Sequence of the target, the bacterial mycofactocin biosynthesis chaperone MftB: MNDFTEFSSFRLAEGIQVRREKFGLLFYNYRGPRIYFVPSKKLIDDDFFDGKQTIGQLIDSIQSEHALPRKKIEHSLKTIFQTLEDKGLING

Sequence of the starting binder, a nanobody (VHH): QVQLQESGGGLVQAGGSLRLSCAASGNTFNIIYMGWYRQAPGKEREFVAGIIGSDTKYADSVKGRFTISRDNAKNTVYLQMNSLKPEDTAVYYCAAFDYSLQRFYWGQGTQVTVSS

Folding the sequences together gives this model.
């Protein structure tokens, strides 16, 4: 398990796709089938996983739209990304 | 708990058509994905078609010939299979994914046999 920093970014694992749903993100490989749902509401866009955006940039974006403490946003995101990495759905 | 019931399989000549149905019953409120998979003898199960909301996906081998659709009021997914080929012969399985339980449900399968 790697500790993530504000400079960390992520890509979808090979064969994994993501789509935005009303209540979160759906990660899937329909050939397996392998599907996992992240109940993130609208906090994370599906295009975040292109390797071009950092955790820090995502925190800034969420904080600009939601009056939440930065530490709380950071903790929630790192928990989500750790789960996704542990499940082999993303790489950092 | 969700139960899936496939119907509509059978024997058909090449070039013919069949329509498969899969009705979901039980606690279906959180079913987000439904799809069709198939397994020919001696082969691995393969994806055929899937639907999430109004978005559909197809395996390349069936694109243009098969159409997936869903009646949300009936919690039923359909597979219209046209221009059938002998290589479409397989047991066809319905699958559904519950996003709240993070769980797949599978039907028992329906045999489709395409004779030349």
């Amino acid at each position: 398990m790697n500790d993530f920093t504000e400079f960390s970014s992520f890509r979808l694992a090979e064969g994994i796709q993501v789509r935005r749903e009303k209540f979160g993100l759906l990660f899937y490989n329909y050939r397996g089938p392998r599907i996992y749902f992240v109940p993130s509401k609208k906090l994370i866009d599906d295009d975040f996983f292109d390797g071009k955006q950092t955790i820090g940039q995502l925190i800034d974006s969420i904080q600009s739209e939601h009056a939440l403490p930065r530490k709380k946003i950071e903790h929630s995101l790192k928990t989500i990304f750790q789960t996704l990495e542990d499940k082999g759905l993303i790489n950092g | 708990q969700v139960q899936l019931q496939e119907s509509g399989g059978g024997l058909v000549q090449a070039g013919g058509s069949l329509r498969l149905s899969c009705a979901a019953s039980g606690n279906t409120f959180n079913i987000i994905y439904m799809g069709w998979y198939r397994q020919a003898p001696g082969k691995e199960r393969e994806f055929v078609a899937g639907i999430i909301g109004s978005d559909t996906k197809y395996a390349d081998s069936v694109k243009g010939r098969f159409t997936i659709s869903r009646d949300n009021a009936k919690n039923t997914v359909y597979l219209q299979m046209n221009s059938l080929k002998p290589e479409d012969t397989a047991v066809y399985y319905c699958a559904a994914f519950d996003y709240s339980l993070q769980r797949f449900y599978w039907g028992q399968g329906t045999q489709v046999t395409v004779s030349s």

The site on MftB comprised the strand residues Arg19, Glu21, Leu26, Tyr28, Ile35, Tyr36 and Phe37, together with the loop residues Phe23 and Tyr30 to Pro33. Numbering is sequential along each chain and follows no antibody scheme. All structures and effects on binding described here were predicted by computation, and none was measured.

In the starting model, the binder's CDR3 placed Phe97 against target Leu26 and Ile35, Tyr99 against Phe37, Gln102 against Tyr36 and Phe37, and Phe104 against Pro33 and Ile35. CDR1 met target Glu21 and Ile35, CDR2 met Arg19 and Tyr30, and framework residues lay along the loop from Tyr30 to Pro33. Each design carried one binder mutation and was compared with its parent, the best design so far, called the reference.

## Design 1: Phe97→Val

Phe97→Val was expected to reduce affinity greatly. In the starting design, this CDR3 ring rested on the hydrophobic side chains of target Leu26 and Ile35. With valine, no reliable complex was obtained. A short, branched side chain probably could not fill the same space, and the starting design remained the reference.

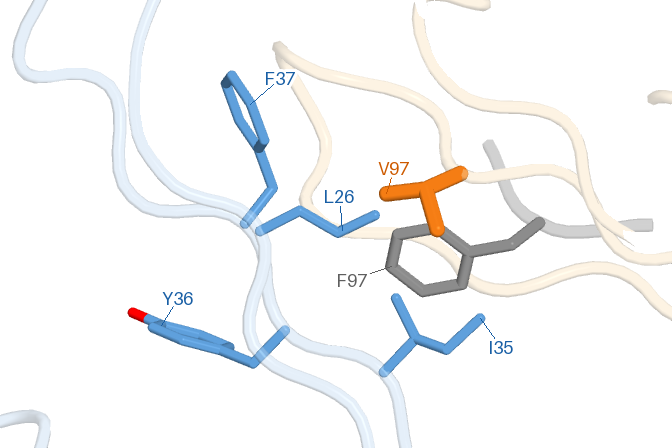
Phe97→Val beside target Leu26, Ile35, Tyr36 and Phe37, with the old side chain in gray, the new one in orange and target residues in blue. These views use one predicted model apiece and draw its polar contacts as dashes; the discussion ignores those that don't recur across predictions.

## Design 2: Ile52→Leu

Computed binding was essentially unchanged by Ile52→Leu in CDR2. Isoleucine lay against target Arg19, whereas leucine also reached Leu26 and Tyr28 and formed a backbone hydrogen bond with Arg19. The added contacts brought no clear advantage, suggesting that either aliphatic side chain served here. Ile52 was retained.

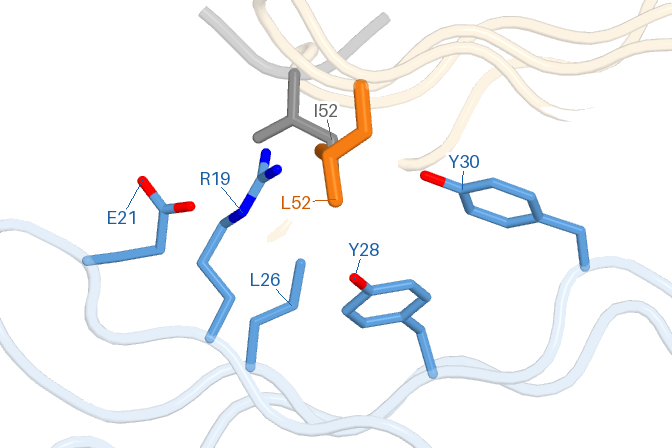
Ile52→Leu with target Arg19, Leu26 and Tyr28.

## Design 3: Tyr99→Ala

Tyr99→Ala was predicted to be very harmful. The CDR3 tyrosine had leaned on target Phe37, and the alanine variant could not be placed on the target with confidence. A methyl group presumably offered too little surface to replace the contact between aromatic rings. The mutation was discarded.

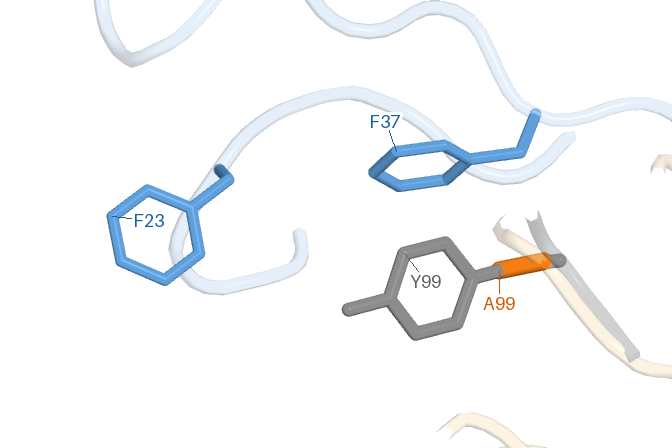
Tyr99→Ala near target Phe23 and Phe37.

## Design 4: Phe104→Thr

The Phe104→Thr design outperformed the reference in silico. Phenylalanine at this CDR3 position had covered target Pro33 and Ile35, while threonine only grazed Pro33. Elsewhere, binder Tyr33 gained a contact with that proline. Replacing the bulky ring with a small polar group may have let neighboring residues settle closer to the target loop. This design became the reference.

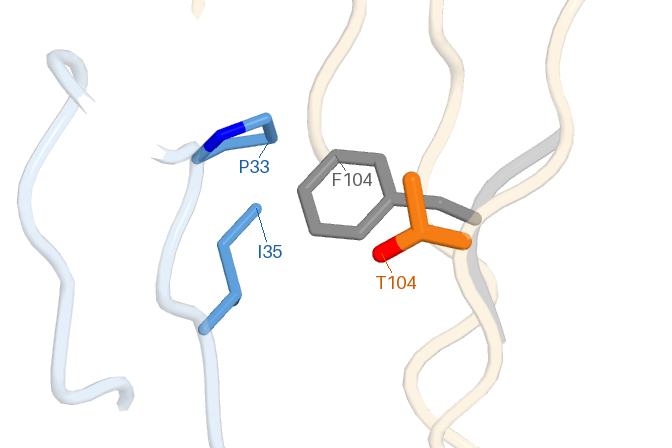
Phe104→Thr next to target Pro33 and Ile35.

## Design 5: Gln102→Ser

With Gln102→Ser, computed binding went down sharply. The CDR3 glutamine had lain along target Tyr36 and Phe37 and hydrogen-bonded to the Phe37 backbone. Serine kept only a marginal contact with Phe37. Although also polar, it was probably too short to reach the strand's backbone, and it was not adopted.

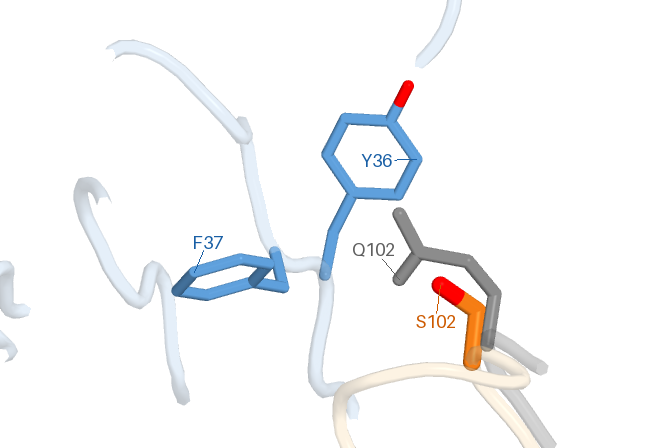
Gln102→Ser alongside target Tyr36 and Phe37.

## Design 6: Gly50→Trp

The Gly50→Trp design underperformed by a wide margin in silico. Gly50, in CDR2, had made only glancing contact with target Tyr30, and the tryptophan variant yielded no dependable binding arrangement. There may have been no room for an indole near Tyr30, which other binder residues already contacted. Glycine was kept.

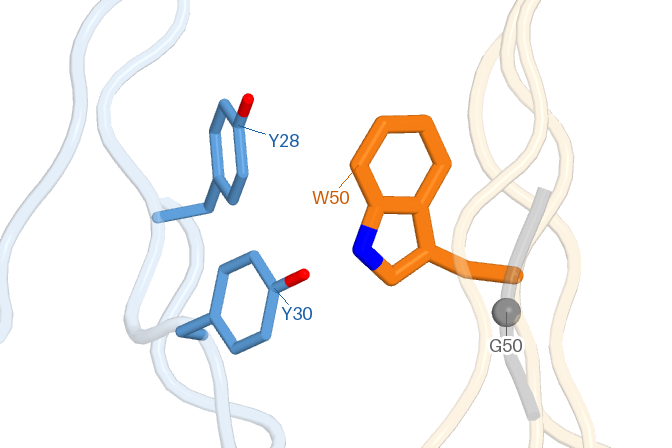
Gly50→Trp with target Tyr28 and Tyr30.

## Design 7: Tyr99→Trp

Tyr99→Trp was predicted to be harmless, though without clear benefit. Tryptophan preserved the tyrosine's contact with target Phe37 and extended to Phe23. In contrast to alanine, it still supplied a large aromatic surface, which appeared to matter more than the tyrosine hydroxyl. The reference did not change.

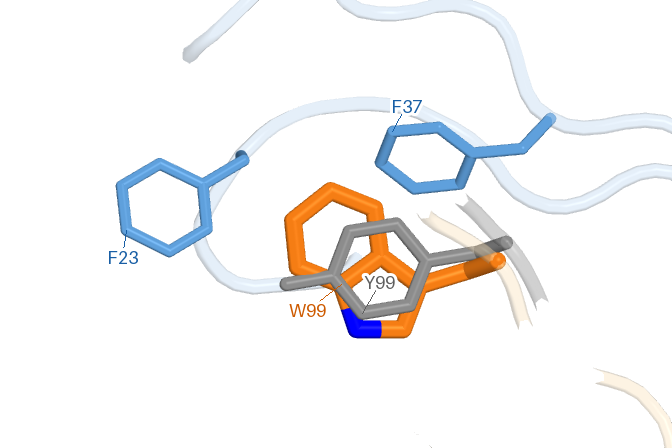
Tyr99→Trp beside target Phe23 and Phe37.

## Design 8: Asp55→Tyr

A large reduction in affinity was expected from Asp55→Tyr. The CDR2 aspartate had formed a salt bridge with target Arg19. Tyrosine still touched the arginine but could not pair with its positive charge, and binder Tyr33 also lost its contact with target Pro33. Loss of the charge pair was the likeliest cause, and Asp55 stayed.

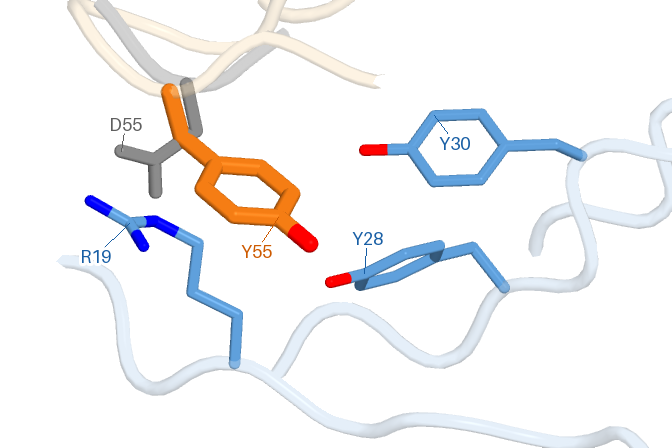
Asp55→Tyr near target Arg19, Tyr28 and Tyr30.

## Design 9: Ile32→Val

Computed binding went down with Ile32→Val in CDR1. In the reference, isoleucine touched both Glu21 and Leu26 of the target, but valine reached only Leu26. The extra carbon of isoleucine apparently helped it span these strand residues. The mutation was not carried forward.

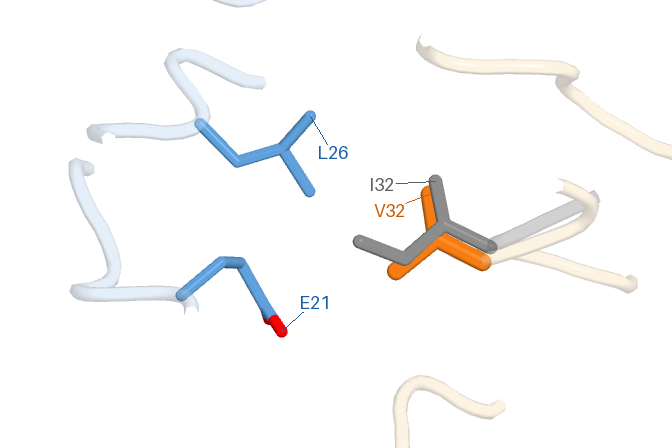
Ile32→Val with target Glu21 and Leu26.

## Design 10: Tyr33→Arg

Tyr33→Arg was predicted to be strongly harmful. This CDR1 tyrosine had nestled against target Tyr30, Pro33 and Ile35, and no trustworthy complex emerged with arginine. A flexible, charged side chain was probably a poor substitute for a flat ring on this largely nonpolar patch. Tyr33 was retained.

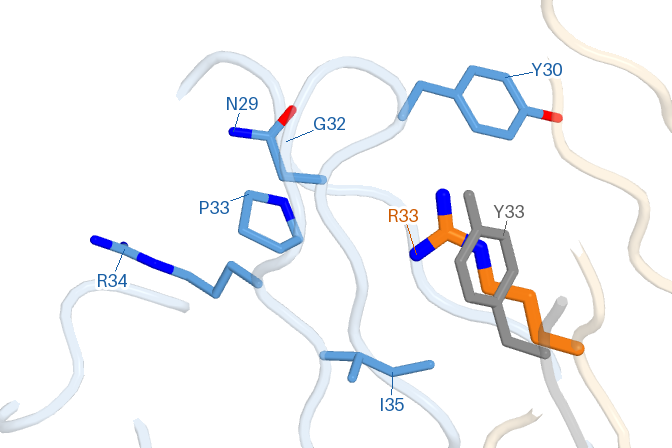
Tyr33→Arg beside target residues including Tyr30, Pro33, Arg34 and Ile35.

## Design 11: Gln102→Asn

Gln102→Asn was expected to enhance affinity. Like glutamine, asparagine contacted target Tyr36 and Phe37 and hydrogen-bonded to the Phe37 backbone, so the contacts alone did not explain the gain. Possibly the shorter amide made the same interactions with less flexibility, while retaining a reach that serine lacked. This design, carrying Gln102→Asn + Phe104→Thr, became the reference.

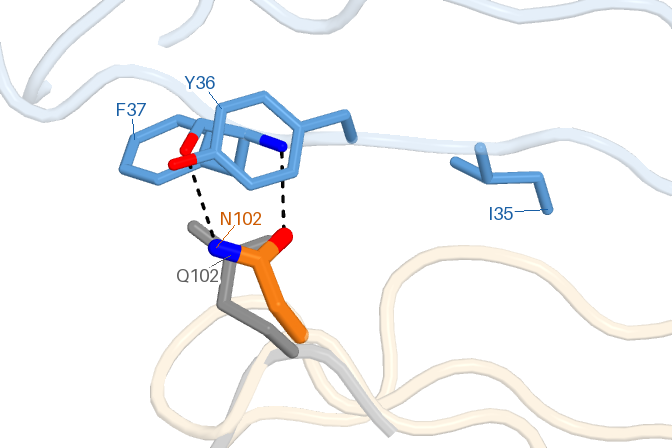
Gln102→Asn alongside target Ile35, Tyr36 and Phe37.

## Design 12: Phe97→Met

The Phe97→Met design greatly underperformed the new reference in silico. Phenylalanine had contacted target Leu26, Ile35 and Tyr36, whereas methionine lay against Pro33, Arg34 and Ile35. Binder Tyr33 also lost contact with target Ile35, as did binder Asn102 with target Phe37. The flexible chain seemed unable to hold the ring's position or support its neighbors, and it was rejected.

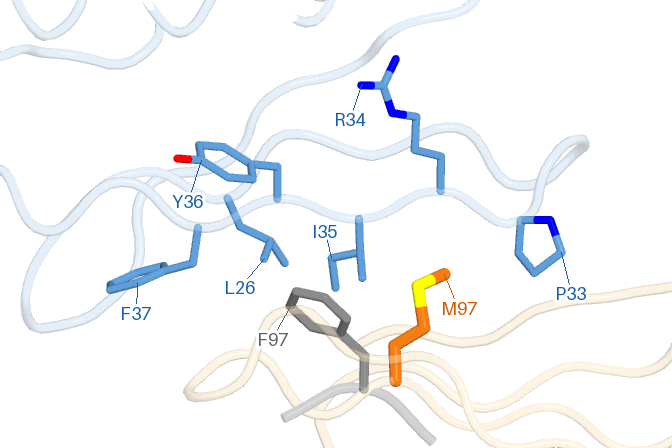
Phe97→Met with target Leu26 and the stretch from Pro33 to Phe37.

## Design 13: Asn102→Phe

Asn102→Phe sent computed binding steeply down. Asparagine had combined contact with target Tyr36 and Phe37 with a hydrogen bond to the backbone, while the placement of the phenylalanine variant was uncertain. Despite the aromatic surroundings, a bulky side chain unable to form such a bond apparently did not suit this position. Asn102 was kept.

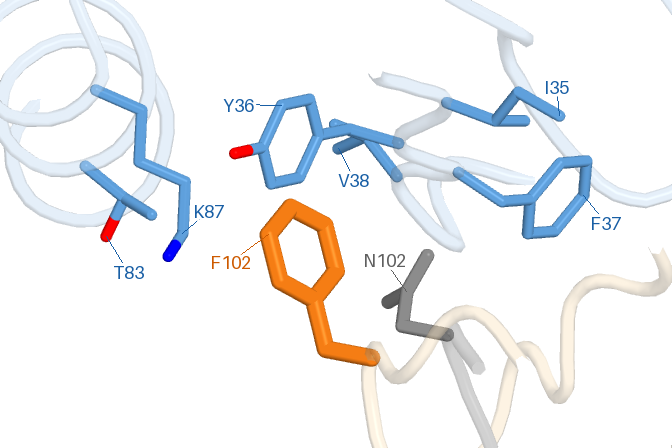
Asn102→Phe near target residues including Tyr36, Phe37 and Val38.

## Design 14: Tyr99→Asp

Tyr99→Asp was expected to reduce affinity severely. The tyrosine ring had rested on target Phe37, and the aspartate variant gave no convincing bound model. As with alanine, the missing aromatic surface was a likely cause, perhaps compounded by a charge beside a hydrophobic patch. The reference stood.

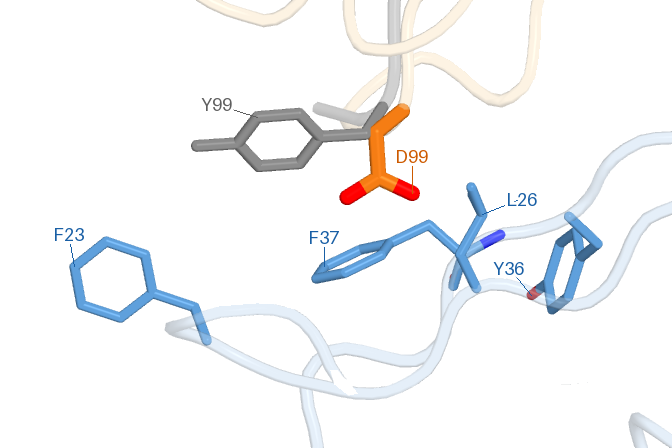
Tyr99→Asp, laid onto the earlier design's pose, with target Phe23, Leu26, Tyr36 and Phe37.

## Design 15: Tyr99→His

Tyr99→His was predicted to be harmful, though less so than alanine or aspartate at this position. Histidine maintained the contact with target Phe37, but binder Tyr33 no longer reached target Pro33. The smaller, more polar ring may have only partly replaced tyrosine, which was retained.

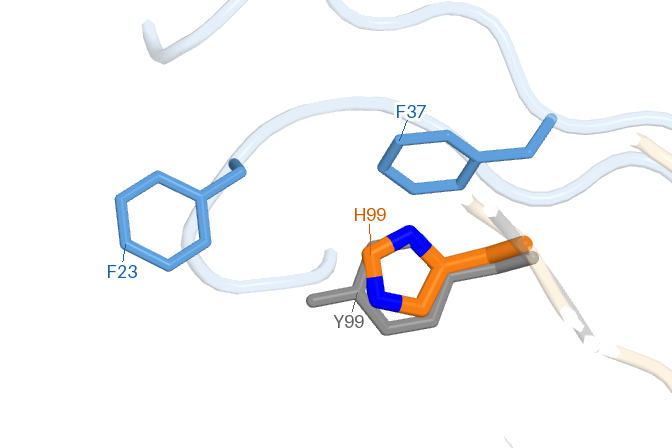
Tyr99→His next to target Phe23 and Phe37.

## Design 16: Phe97→Trp

Computed binding fell far below that of the reference with Phe97→Trp. Tryptophan kept the contacts with target Leu26, Ile35 and Tyr36, added Phe37 and hydrogen-bonded to the Ile35 backbone, while binder Ile32 lost target Leu26. These mostly favorable-looking changes did not readily explain the decline, although the larger ring may have crowded its surroundings. The mutation was discarded.

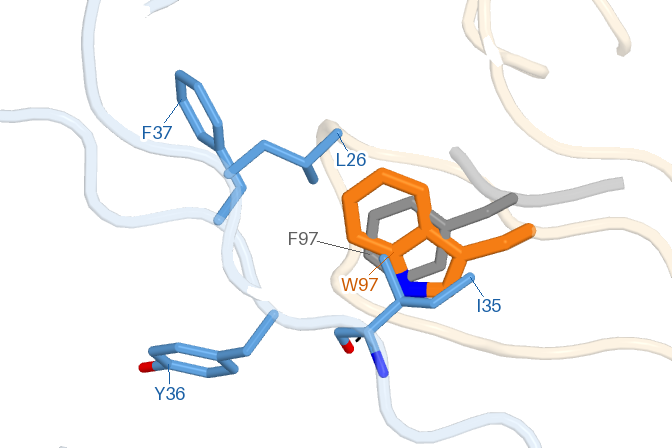
Phe97→Trp among target Leu26, Ile35, Tyr36 and Phe37.

## Design 17: Phe97→Gly

The Phe97→Gly design underperformed heavily in silico. Of the ring's contacts with target Leu26, Ile35 and Tyr36, only a faint touch on Ile35 remained, and binder Asn102 no longer lay against target Phe37. A new backbone hydrogen bond between binder Ile52 and target Arg19 apparently could not offset the lost hydrophobic packing. Phe97 was retained.

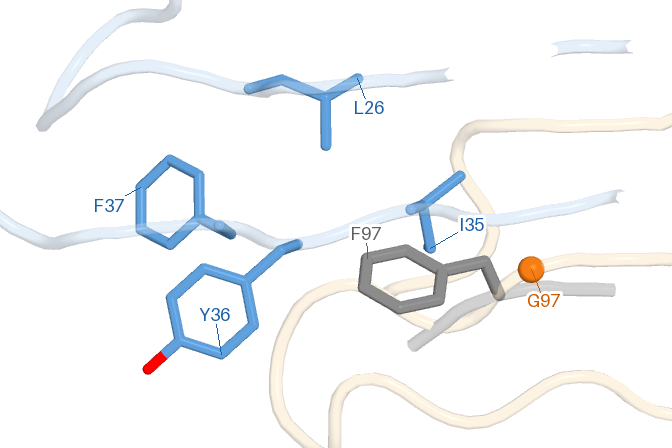
Phe97→Gly with target Leu26, Ile35, Tyr36 and Phe37.

## Final design and preferences of the site

The best design overall was design 11, with Gln102→Asn + Phe104→Thr, which far outperformed the starting nanobody in silico and had a confidently predicted interface.

Final sequence: QVQLQESGGGLVQAGGSLRLSCAASGNTFNIIYMGWYRQAPGKEREFVAGIIGSDTKYADSVKGRFTISRDNAKNTVYLQMNSLKPEDTAVYYCAAFDYSLNRTYWGQGTQVTVSS

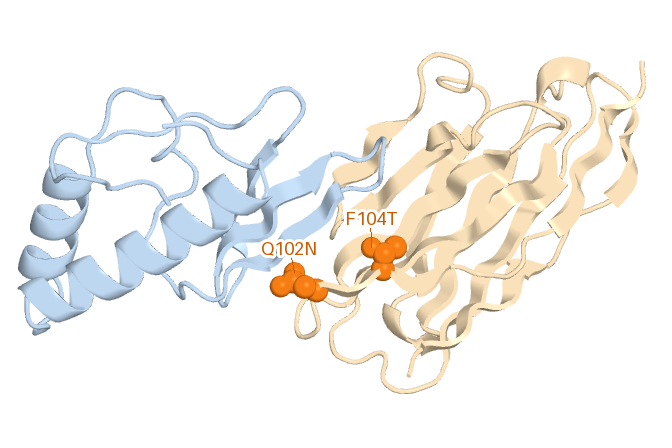
The whole final complex, with the target in pale blue, the binder in pale orange and the side chains from Gln102→Asn + Phe104→Thr as orange spheres.

In the binder's CDR3, the predictions favored phenylalanine at position 97, against target Leu26, Ile35 and Tyr36, over smaller, more flexible and larger replacements alike. They favored a large aromatic residue, tyrosine or tryptophan, at position 99 against target Phe37. At position 102, which hydrogen-bonded to the target Phe37 backbone, they favored an amide, preferably asparagine. At position 104, the small threonine was preferred to phenylalanine.

Outside CDR3, the predictions favored binder Ile32 across target Glu21 and Leu26, binder Tyr33 on target Tyr30, Pro33 and Ile35, and the negatively charged binder Asp55 opposite target Arg19. Binder position 52 accepted isoleucine or leucine. Framework Tyr37, Phe47 and Trp106 and CDR2 Lys57 contacted the target loop at Tyr30 or Pro33 but were not varied.

The predictions disfavored bulky rings at binder positions 50, 55 and 102, charged residues in place of the rings at 33 and 99, and trimming that removed contacts at 32, 97, 99 or 102. Overall, they appeared to favor side chains matched to the site in size and chemistry, since additional contacts alone did not raise computed binding.